# Fitting a helical minibinder to hemolysin-coregulated protein

The site on hemolysin-coregulated protein poses a problem of mixed chemistry. Its strands display aliphatic and aromatic side chains, interspersed with polar backbone groups and bordered by charges. A binder has to cover the nonpolar surface while offering new partners to any polar groups it takes away from water.

Target sequence: MQANTYLKYGDIKGETTAKDYEGMITLLSVDWGVGREITSFTGTAQDREASSTRLHDMTITKLQDKASTYLFKEATIGKGTDIQFYVTRQGDKVEEILKLELTDAMIANFNVVVNDDRPTETITISYTEMVMTVTPTDDDNNLEPKVVWGYSGVTGQKK

Starting 65-residue minibinder: GFRRRARRILRRARNEARSPEDFFFLFFQLVRLYLDSLPRLNDADADEFLRVAVGIFRAFNEFLQ

Predicted structure:
Amino acid sequence: MQANTYLKYGDIKGETTAKDYEGMITLLSVDWGVGREITSFTGTAQDREASSTRLHDMTITKLQDKASTYLFKEATIGKGTDIQFYVTRQGDKVEEILKLELTDAMIANFNVVVNDDRPTETITISYTEMVMTVTPTDDDNNLEPKVVWGYSGVTGQKK
Amino acid sequence: GFRRRARRILRRARNEARSPEDFFFLFFQLVRLYLDSLPRLNDADADEFLRVAVGIFRAFNEFLQ
């Protein structure tokens, strides 16, 4: 699959040229996890129970581009901003499959590996809330109603 | 592969989820699986991701009734 992942980081401009995503930041990967606080629970002596969801920081990788210096500045003095991730595929036109919206995003770590090729940057992003939007298509490649899930790591409740 | 694991998540949503938190966690696991798998995925895998995402959402809505 020709999947593309783009990041809109506030007003910071990247080098993406894809239609509808121009000027965003092109990513190599997005990685993140979610955990739950587990209490002991069993039908025997000890039970295990998930009590609340804990959202882990999101880690991205990208090639160095014109956004890099501004993202580094955000890592040092940034005050948090809302950001969006987009995963697309190429059909008859560019189709948005998944959108992630992160609230009060702050860069927790910015790491650079320099080699013979263009530098690769690994960035860890913290946030307080996430909204996930999935856009399905029907058999005729038309967009169907979106599926939207929101979650707040601060309260453990949807937004 | 991806499709088999995605279908397992949907089955858990339909058969094992007992709270709104369970549905969110399973939906998040689906999205995590998709993002982790992207370099290897084909169009059929993307279609399955979308189908499963809708399936979990529908199961959640049925749970709320």

All structures and binding effects here, however plausible, are computed rather than measured. Each variant is compared with the parent sequence, meaning the best design up to that point.

## Helices 2 and 3 against the target's strands

The first change is R32M, and the predicted hold on the target is neither tighter nor looser. In binder helix 2, Arg32 only grazes target Trp32 and Gly33. Methionine rests against that tryptophan, but the salt bridge from binder Asp22 to target Arg36 disappears, along with some packing by binder Phe24. Gain and loss may cancel, and arginine stays.

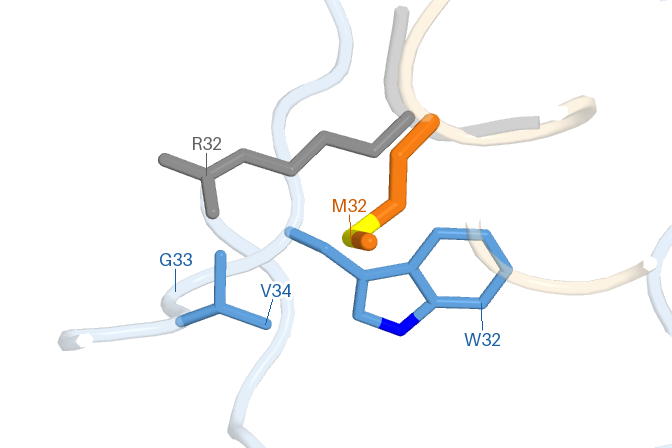
R32M beside target Trp32, Gly33 and Val34, with the old side chain gray, the new one orange and target residues blue. The close-ups each come from a single predicted structure, whose polar contacts are dashed; the text counts only contacts that most of the models share.

With F49I in place, the binder is predicted to fall far short of the parent sequence. Phe49 in binder helix 3 lies against target Ile97 and Val134, whereas the isoleucine variant cannot be placed reliably on the target. A smaller, branched side chain probably cannot fill the ring's space, so phenylalanine is kept.

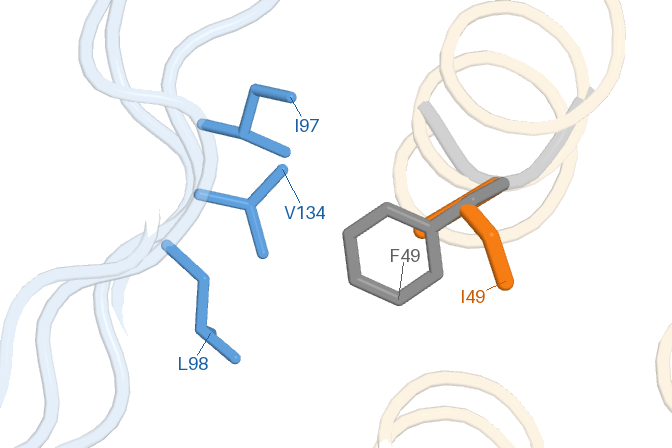
F49I laid onto the parent's pose, near target Ile97, Leu98 and Val134.

Predicted affinity after L50Q stands about level with that of the parent sequence. Binder Leu50 touches target Ile97 and Pro136. Glutamine meets target Val134, Pro136 and Thr137 and hydrogen-bonds to the backbone of Thr135 and Thr137, while binder Asp43 engages target Arg89. The new bonds may only repay the cost of shedding water, and leucine stays.

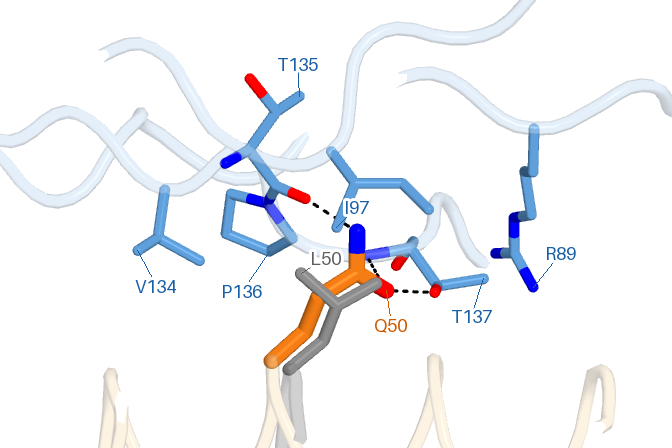
L50Q near target Ile97 and the stretch from Val134 to Thr137.

## The patch around target Val87 and Met1

The next change, L38R, loosens the modelled hold. Leu38, late in binder helix 2, sits against target Val87, and the arginine variant yields no dependable bound arrangement. A long, charged side chain plausibly suits this nonpolar contact poorly, and the mutation is dropped.

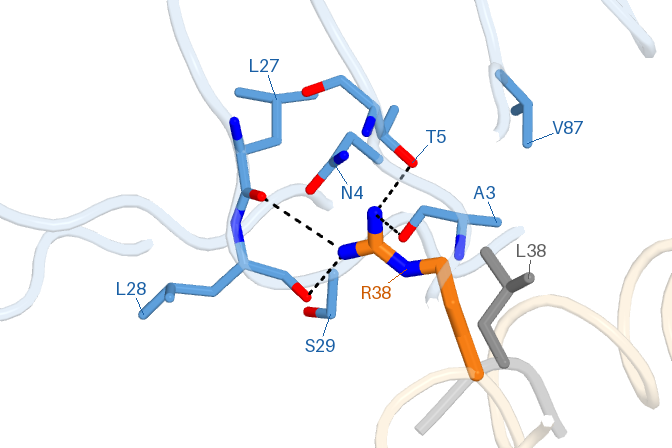
L38R with target Ala3, Thr5, Leu28 and Val87 among the surrounding residues.

With Y34F in place, the binder is predicted to outbind the parent sequence by a wide margin. Tyr34 in binder helix 2 contacts target Ile97, while phenylalanine also reaches Val87 and Leu98. Other helix 2 contacts shift too, with Phe28 gaining target Thr53 and Tyr151. Removing the hydroxyl likely lets the ring settle among side chains that offer no hydrogen bond. Y34F is carried forward.

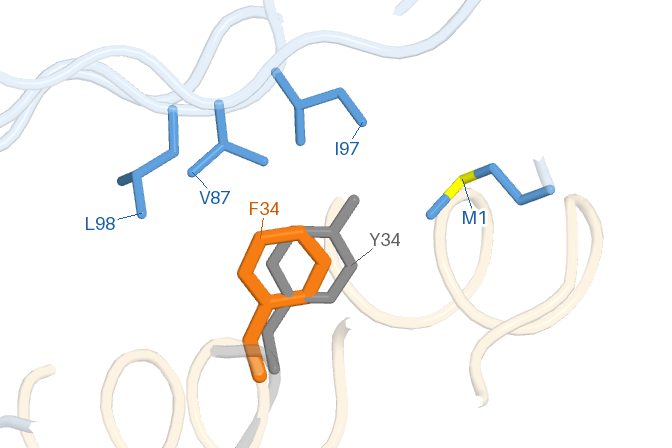
Y34F among target Met1, Val87, Ile97 and Leu98.

Computed affinity after L41D stands far below that of the new parent sequence. Leu41, in the loop joining binder helices 2 and 3, makes a backbone-to-backbone hydrogen bond with target Met1. Aspartate keeps no stable contact, and binder Phe34 loses target Leu98. A side chain can evidently matter to a backbone bond, perhaps by shaping the loop. Leucine remains.

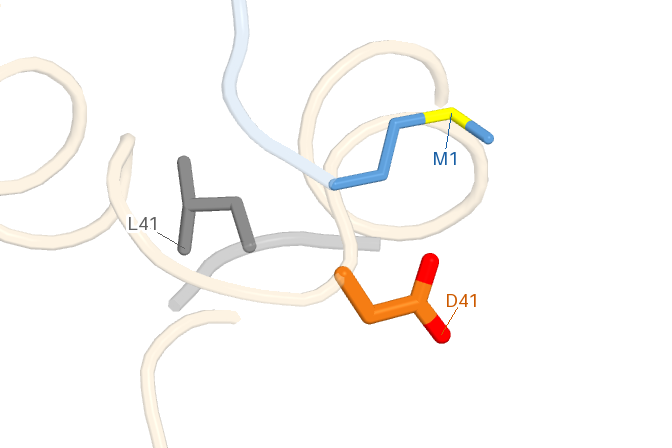
L41D beside target Met1.

For D43E, the predicted effect is a looser hold. Asp43, at the start of binder helix 3, forms a salt bridge and a backbone hydrogen bond with target Arg89. Glutamate retains only the contact with target Met1, and binder Leu41 loses its backbone bond. Since the charge is unchanged, the extra methylene probably spoils the geometry. Aspartate is kept.

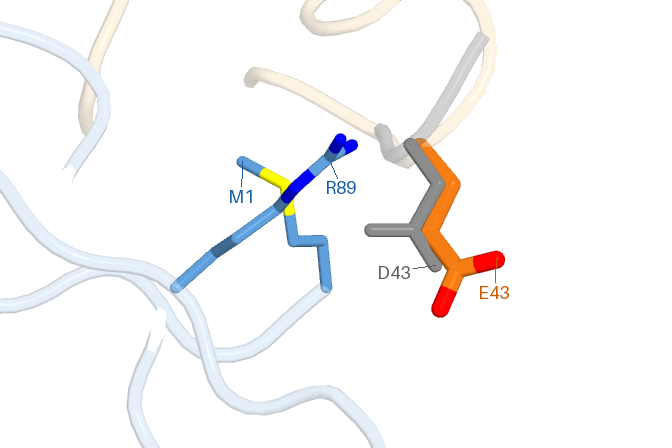
D43E with target Met1 and Arg89.

## The early turns of helix 2

With F24Q in place, the binder is expected to outbind the parent sequence. Binder Phe24 contacts target Trp149, Tyr151 and Lys158. Glutamine keeps the aromatic partners, while binder Phe28 gains target Trp149 and binder Phe60 gains target Lys158. A slimmer side chain may give those rings room to settle. F24Q joins Y34F in the parent sequence.

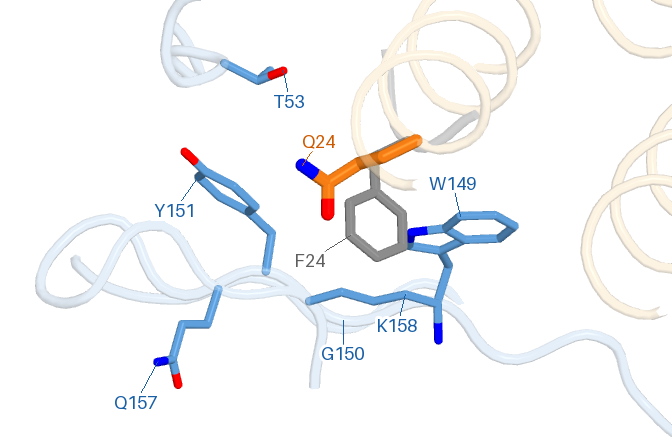
F24Q near target Trp149, Gly150, Tyr151 and Lys158.

Modelled affinity after F28L is roughly level with that of the parent sequence. Like binder Phe28, leucine covers target Trp32, Val34, Leu55 and Met132, but it gives up Thr53, Trp149 and Tyr151. The shared nonpolar contacts may be the ones that count. Phenylalanine stays.

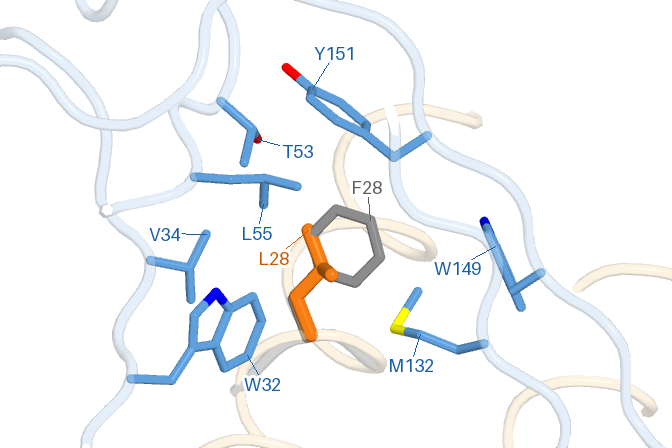
F28L among target Trp32, Val34, Leu55, Met132, Trp149 and Tyr151.

The change V31I leaves the predicted hold about where it was. Binder Val31 lies against target Trp32 and Met132, and isoleucine keeps the tryptophan while trading the methionine for target Leu98. This looks like an even exchange of hydrophobic contacts, and valine is retained.

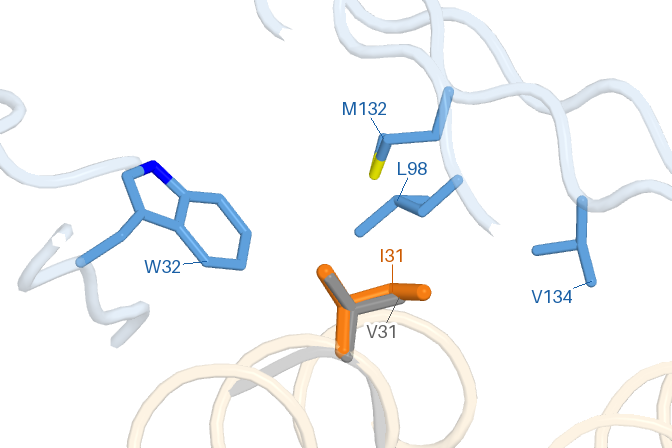
V31I near target Trp32, Leu98, Met132 and Val134.

With E21L in place, the binder is predicted to underperform the parent sequence. Binder Glu21 only brushes target Arg36, and leucine makes similarly faint contact with Arg36, Ser52 and Thr53. Elsewhere, binder Gln24, Phe57 and Phe60 lose packing. Glutamate may supply a longer-range attraction to the arginine, and it stays.

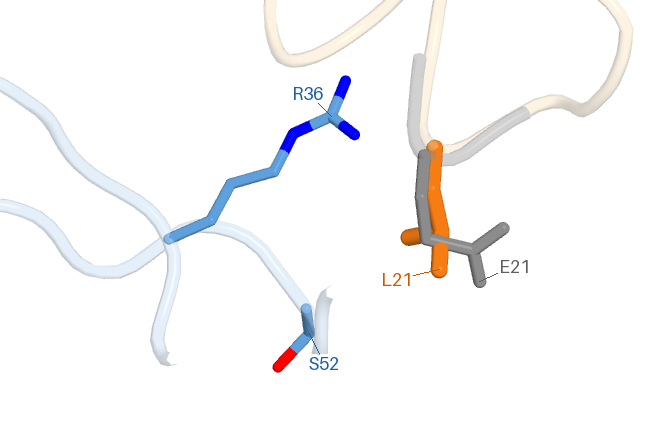
E21L beside target Arg36 and Ser52.

Predicted affinity after E21W stands below that of the parent sequence. Tryptophan makes firmer contact than glutamate, lying against target Arg36 and Thr53 and hydrogen-bonding to the latter, although binder Phe60 loses target Lys158. The added contact apparently does not make up for removing the charge, and the mutation is dropped.

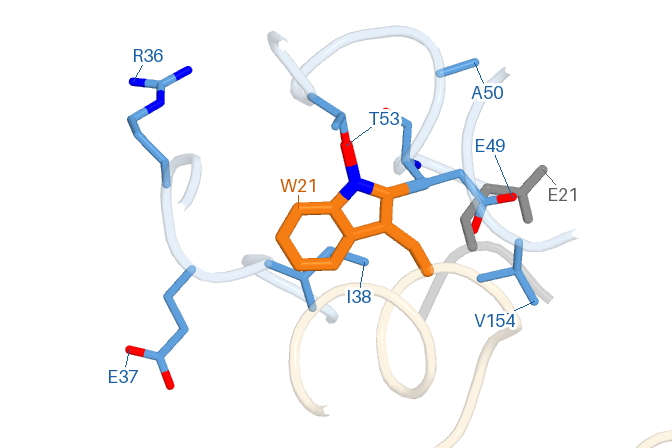
E21W with nearby target residues including Arg36, Glu37 and Thr53.

## The strand bearing target Trp149 and the surrounding rim

The change F57Q tightens the modelled hold. Phe57 in binder helix 3 rests on target Val147 and Trp149. Glutamine keeps the valine contact and hydrogen-bonds to the tryptophan, while binder Gln24 gains a bond to the backbone of target Gly150. Tryptophan has polar atoms as well as a nonpolar face, which may explain why an amide suits it. F57Q is carried forward.

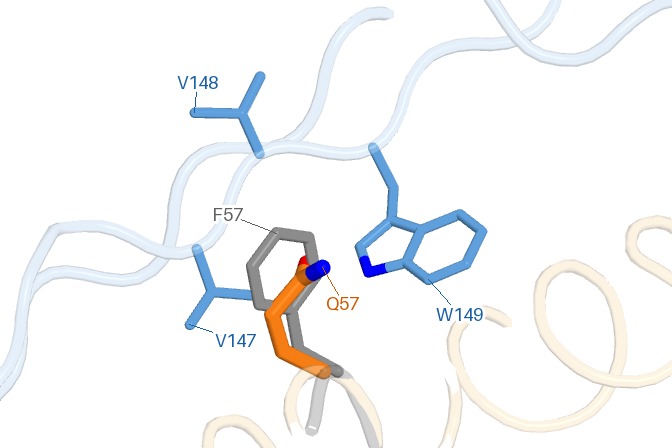
F57Q along target Val147, Val148 and Trp149.

With E21V in place, the binder is expected to underperform the updated parent sequence. Binder Glu21 skims target Arg36 and Thr53, whereas valine settles against Ser51 and Ser52. Binder Asp36 also comes close to the like-charged target Asp31. As with leucine and tryptophan, losing an exposed carboxylate is a plausible cost, and glutamate remains.

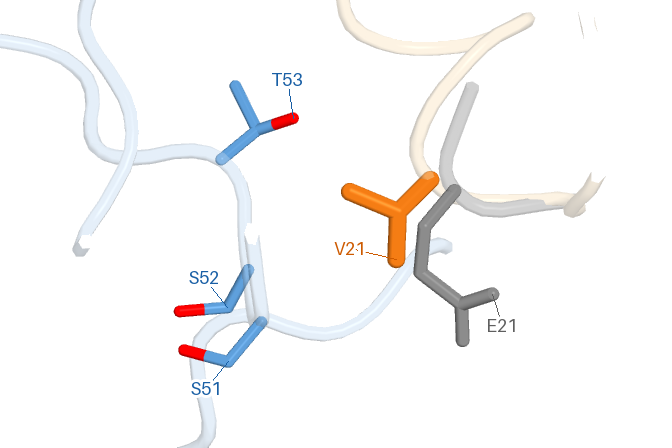
E21V near target Ser51, Ser52 and Thr53.

Computed affinity after A53E falls far below that of the parent sequence. Ala53 in binder helix 3 fits against target Val134. Glutamate extends to target Val147 as well, while binder Gln57 and Asp43 lose their hydrogen bonds to the target. A charge wedged between valines is probably costly and may displace the helix. Alanine stays.

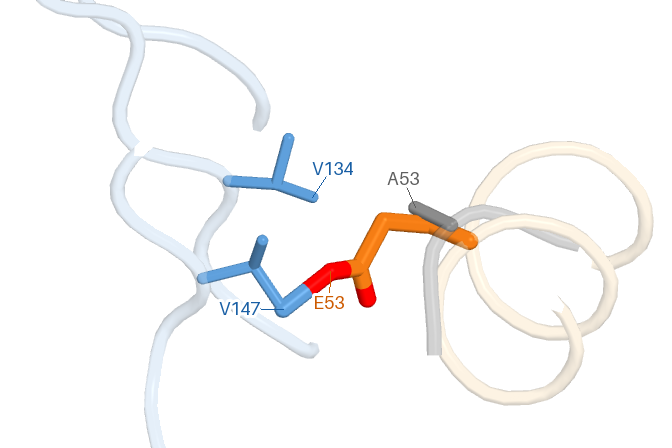
A53E with target Val134 and Val147.

For F23Y, the predicted hold is neither tighter nor looser. Either ring at this helix 2 position lies against target Trp149. The added hydroxyl finds no hydrogen bond on the target and seems simply to be tolerated, so the parent sequence is unchanged.

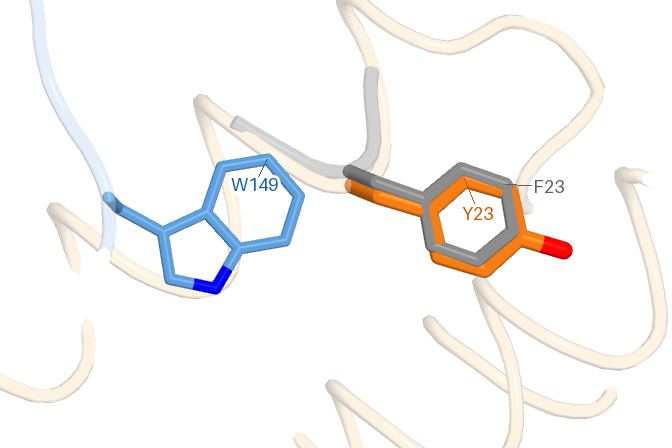
F23Y beside target Trp149.

With N42D in place, the binder is predicted to match the parent sequence. Asparagine and aspartate at this binder loop position both barely reach target Met1, so the new charge probably has little to act on. Asparagine is kept.

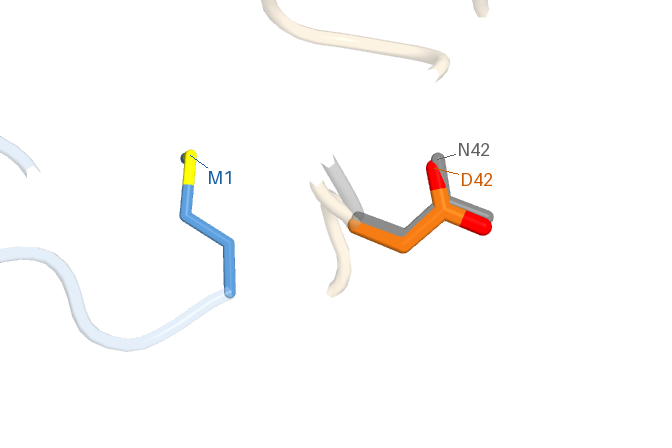
N42D near target Met1.

Modelled affinity after L50M stands about level with that of the parent sequence. Binder Leu50 now touches only target Pro136, and methionine adds Ile97 and Thr137, while binder Gln24 and Asp43 lose some packing. Together with L50Q, this suggests a permissive position. Leucine stays.

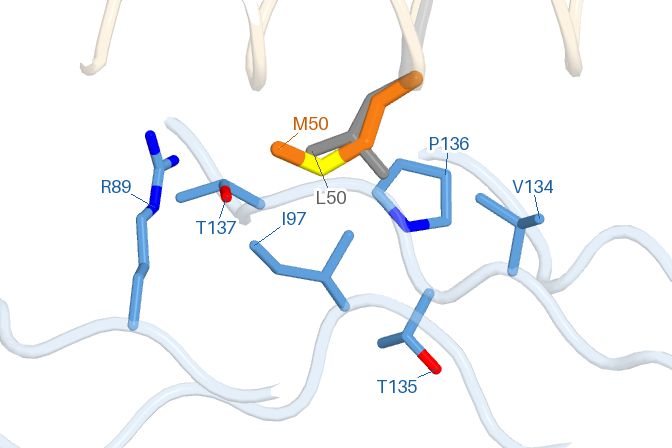
L50M near target Ile97, Pro136 and Thr137.

The change L38Q makes the predicted hold far looser. Binder Leu38 sits against target Val87, but glutamine only grazes it and target Met1, Ala3 and Thr5. The salt bridge from binder Asp43 to target Arg89 also disappears. Like L38R, this points to a need for nonpolar packing here, and leucine is retained.

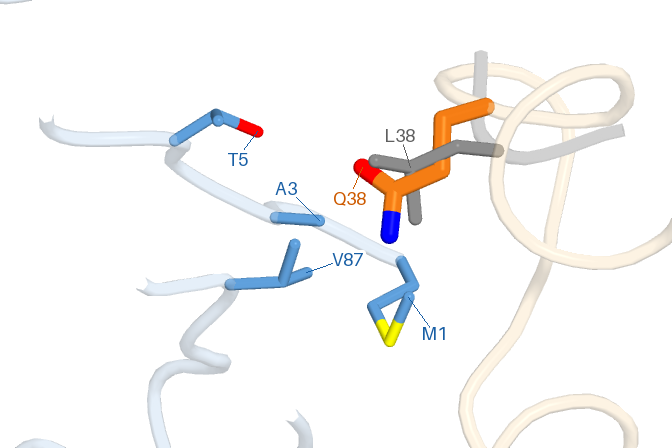
L38Q among target Met1, Ala3, Thr5 and Val87.

## The whole interface

The best design overall carries F24Q/Y34F/F57Q. It is predicted to bind far better than the starting design, and its interface is modelled with confidence.

Final sequence: GFRRRARRILRRARNEARSPEDFQFLFFQLVRLFLDSLPRLNDADADEFLRVAVGIQRAFNEFLQ

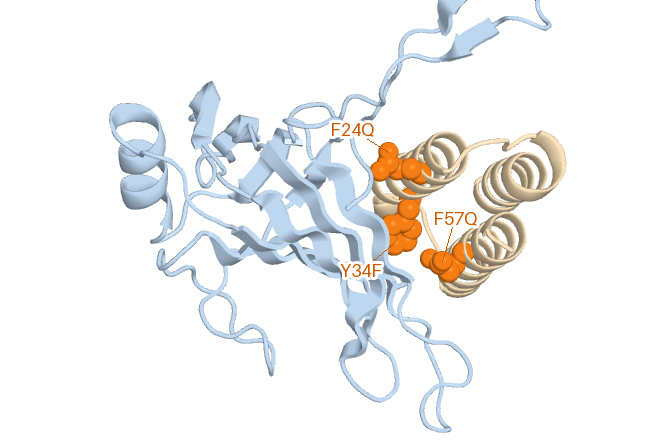
The final complex, with the target pale blue, the binder pale orange and the F24Q/Y34F/F57Q side chains as orange spheres.

The predictions favor nonpolar side chains of the proper size over target Val87, Ile97, Leu98 and Val134: phenylalanine at binder positions 34 and 49, leucine at 38 and a small alanine at 53. Binder positions 28 and 31 cover target Trp32 and tolerate the conservative hydrophobic swaps tried. Beside target Trp149, glutamine is favored over phenylalanine at binder positions 24 and 57, where it can both pack and hydrogen-bond.

At the rim, the predictions favor keeping binder Leu41 by target Met1, binder Asp43 paired with target Arg89, and binder Glu21 near target Arg36. Binder positions 23, 32, 42 and 50 are largely indifferent to the mutations tried. The changes to avoid in the binder are charged or polar side chains at 38, acidic ones at 41 or 53, isoleucine in place of the ring at 49, a longer acid at 43, and hydrophobic replacements at 21, even those that add contacts.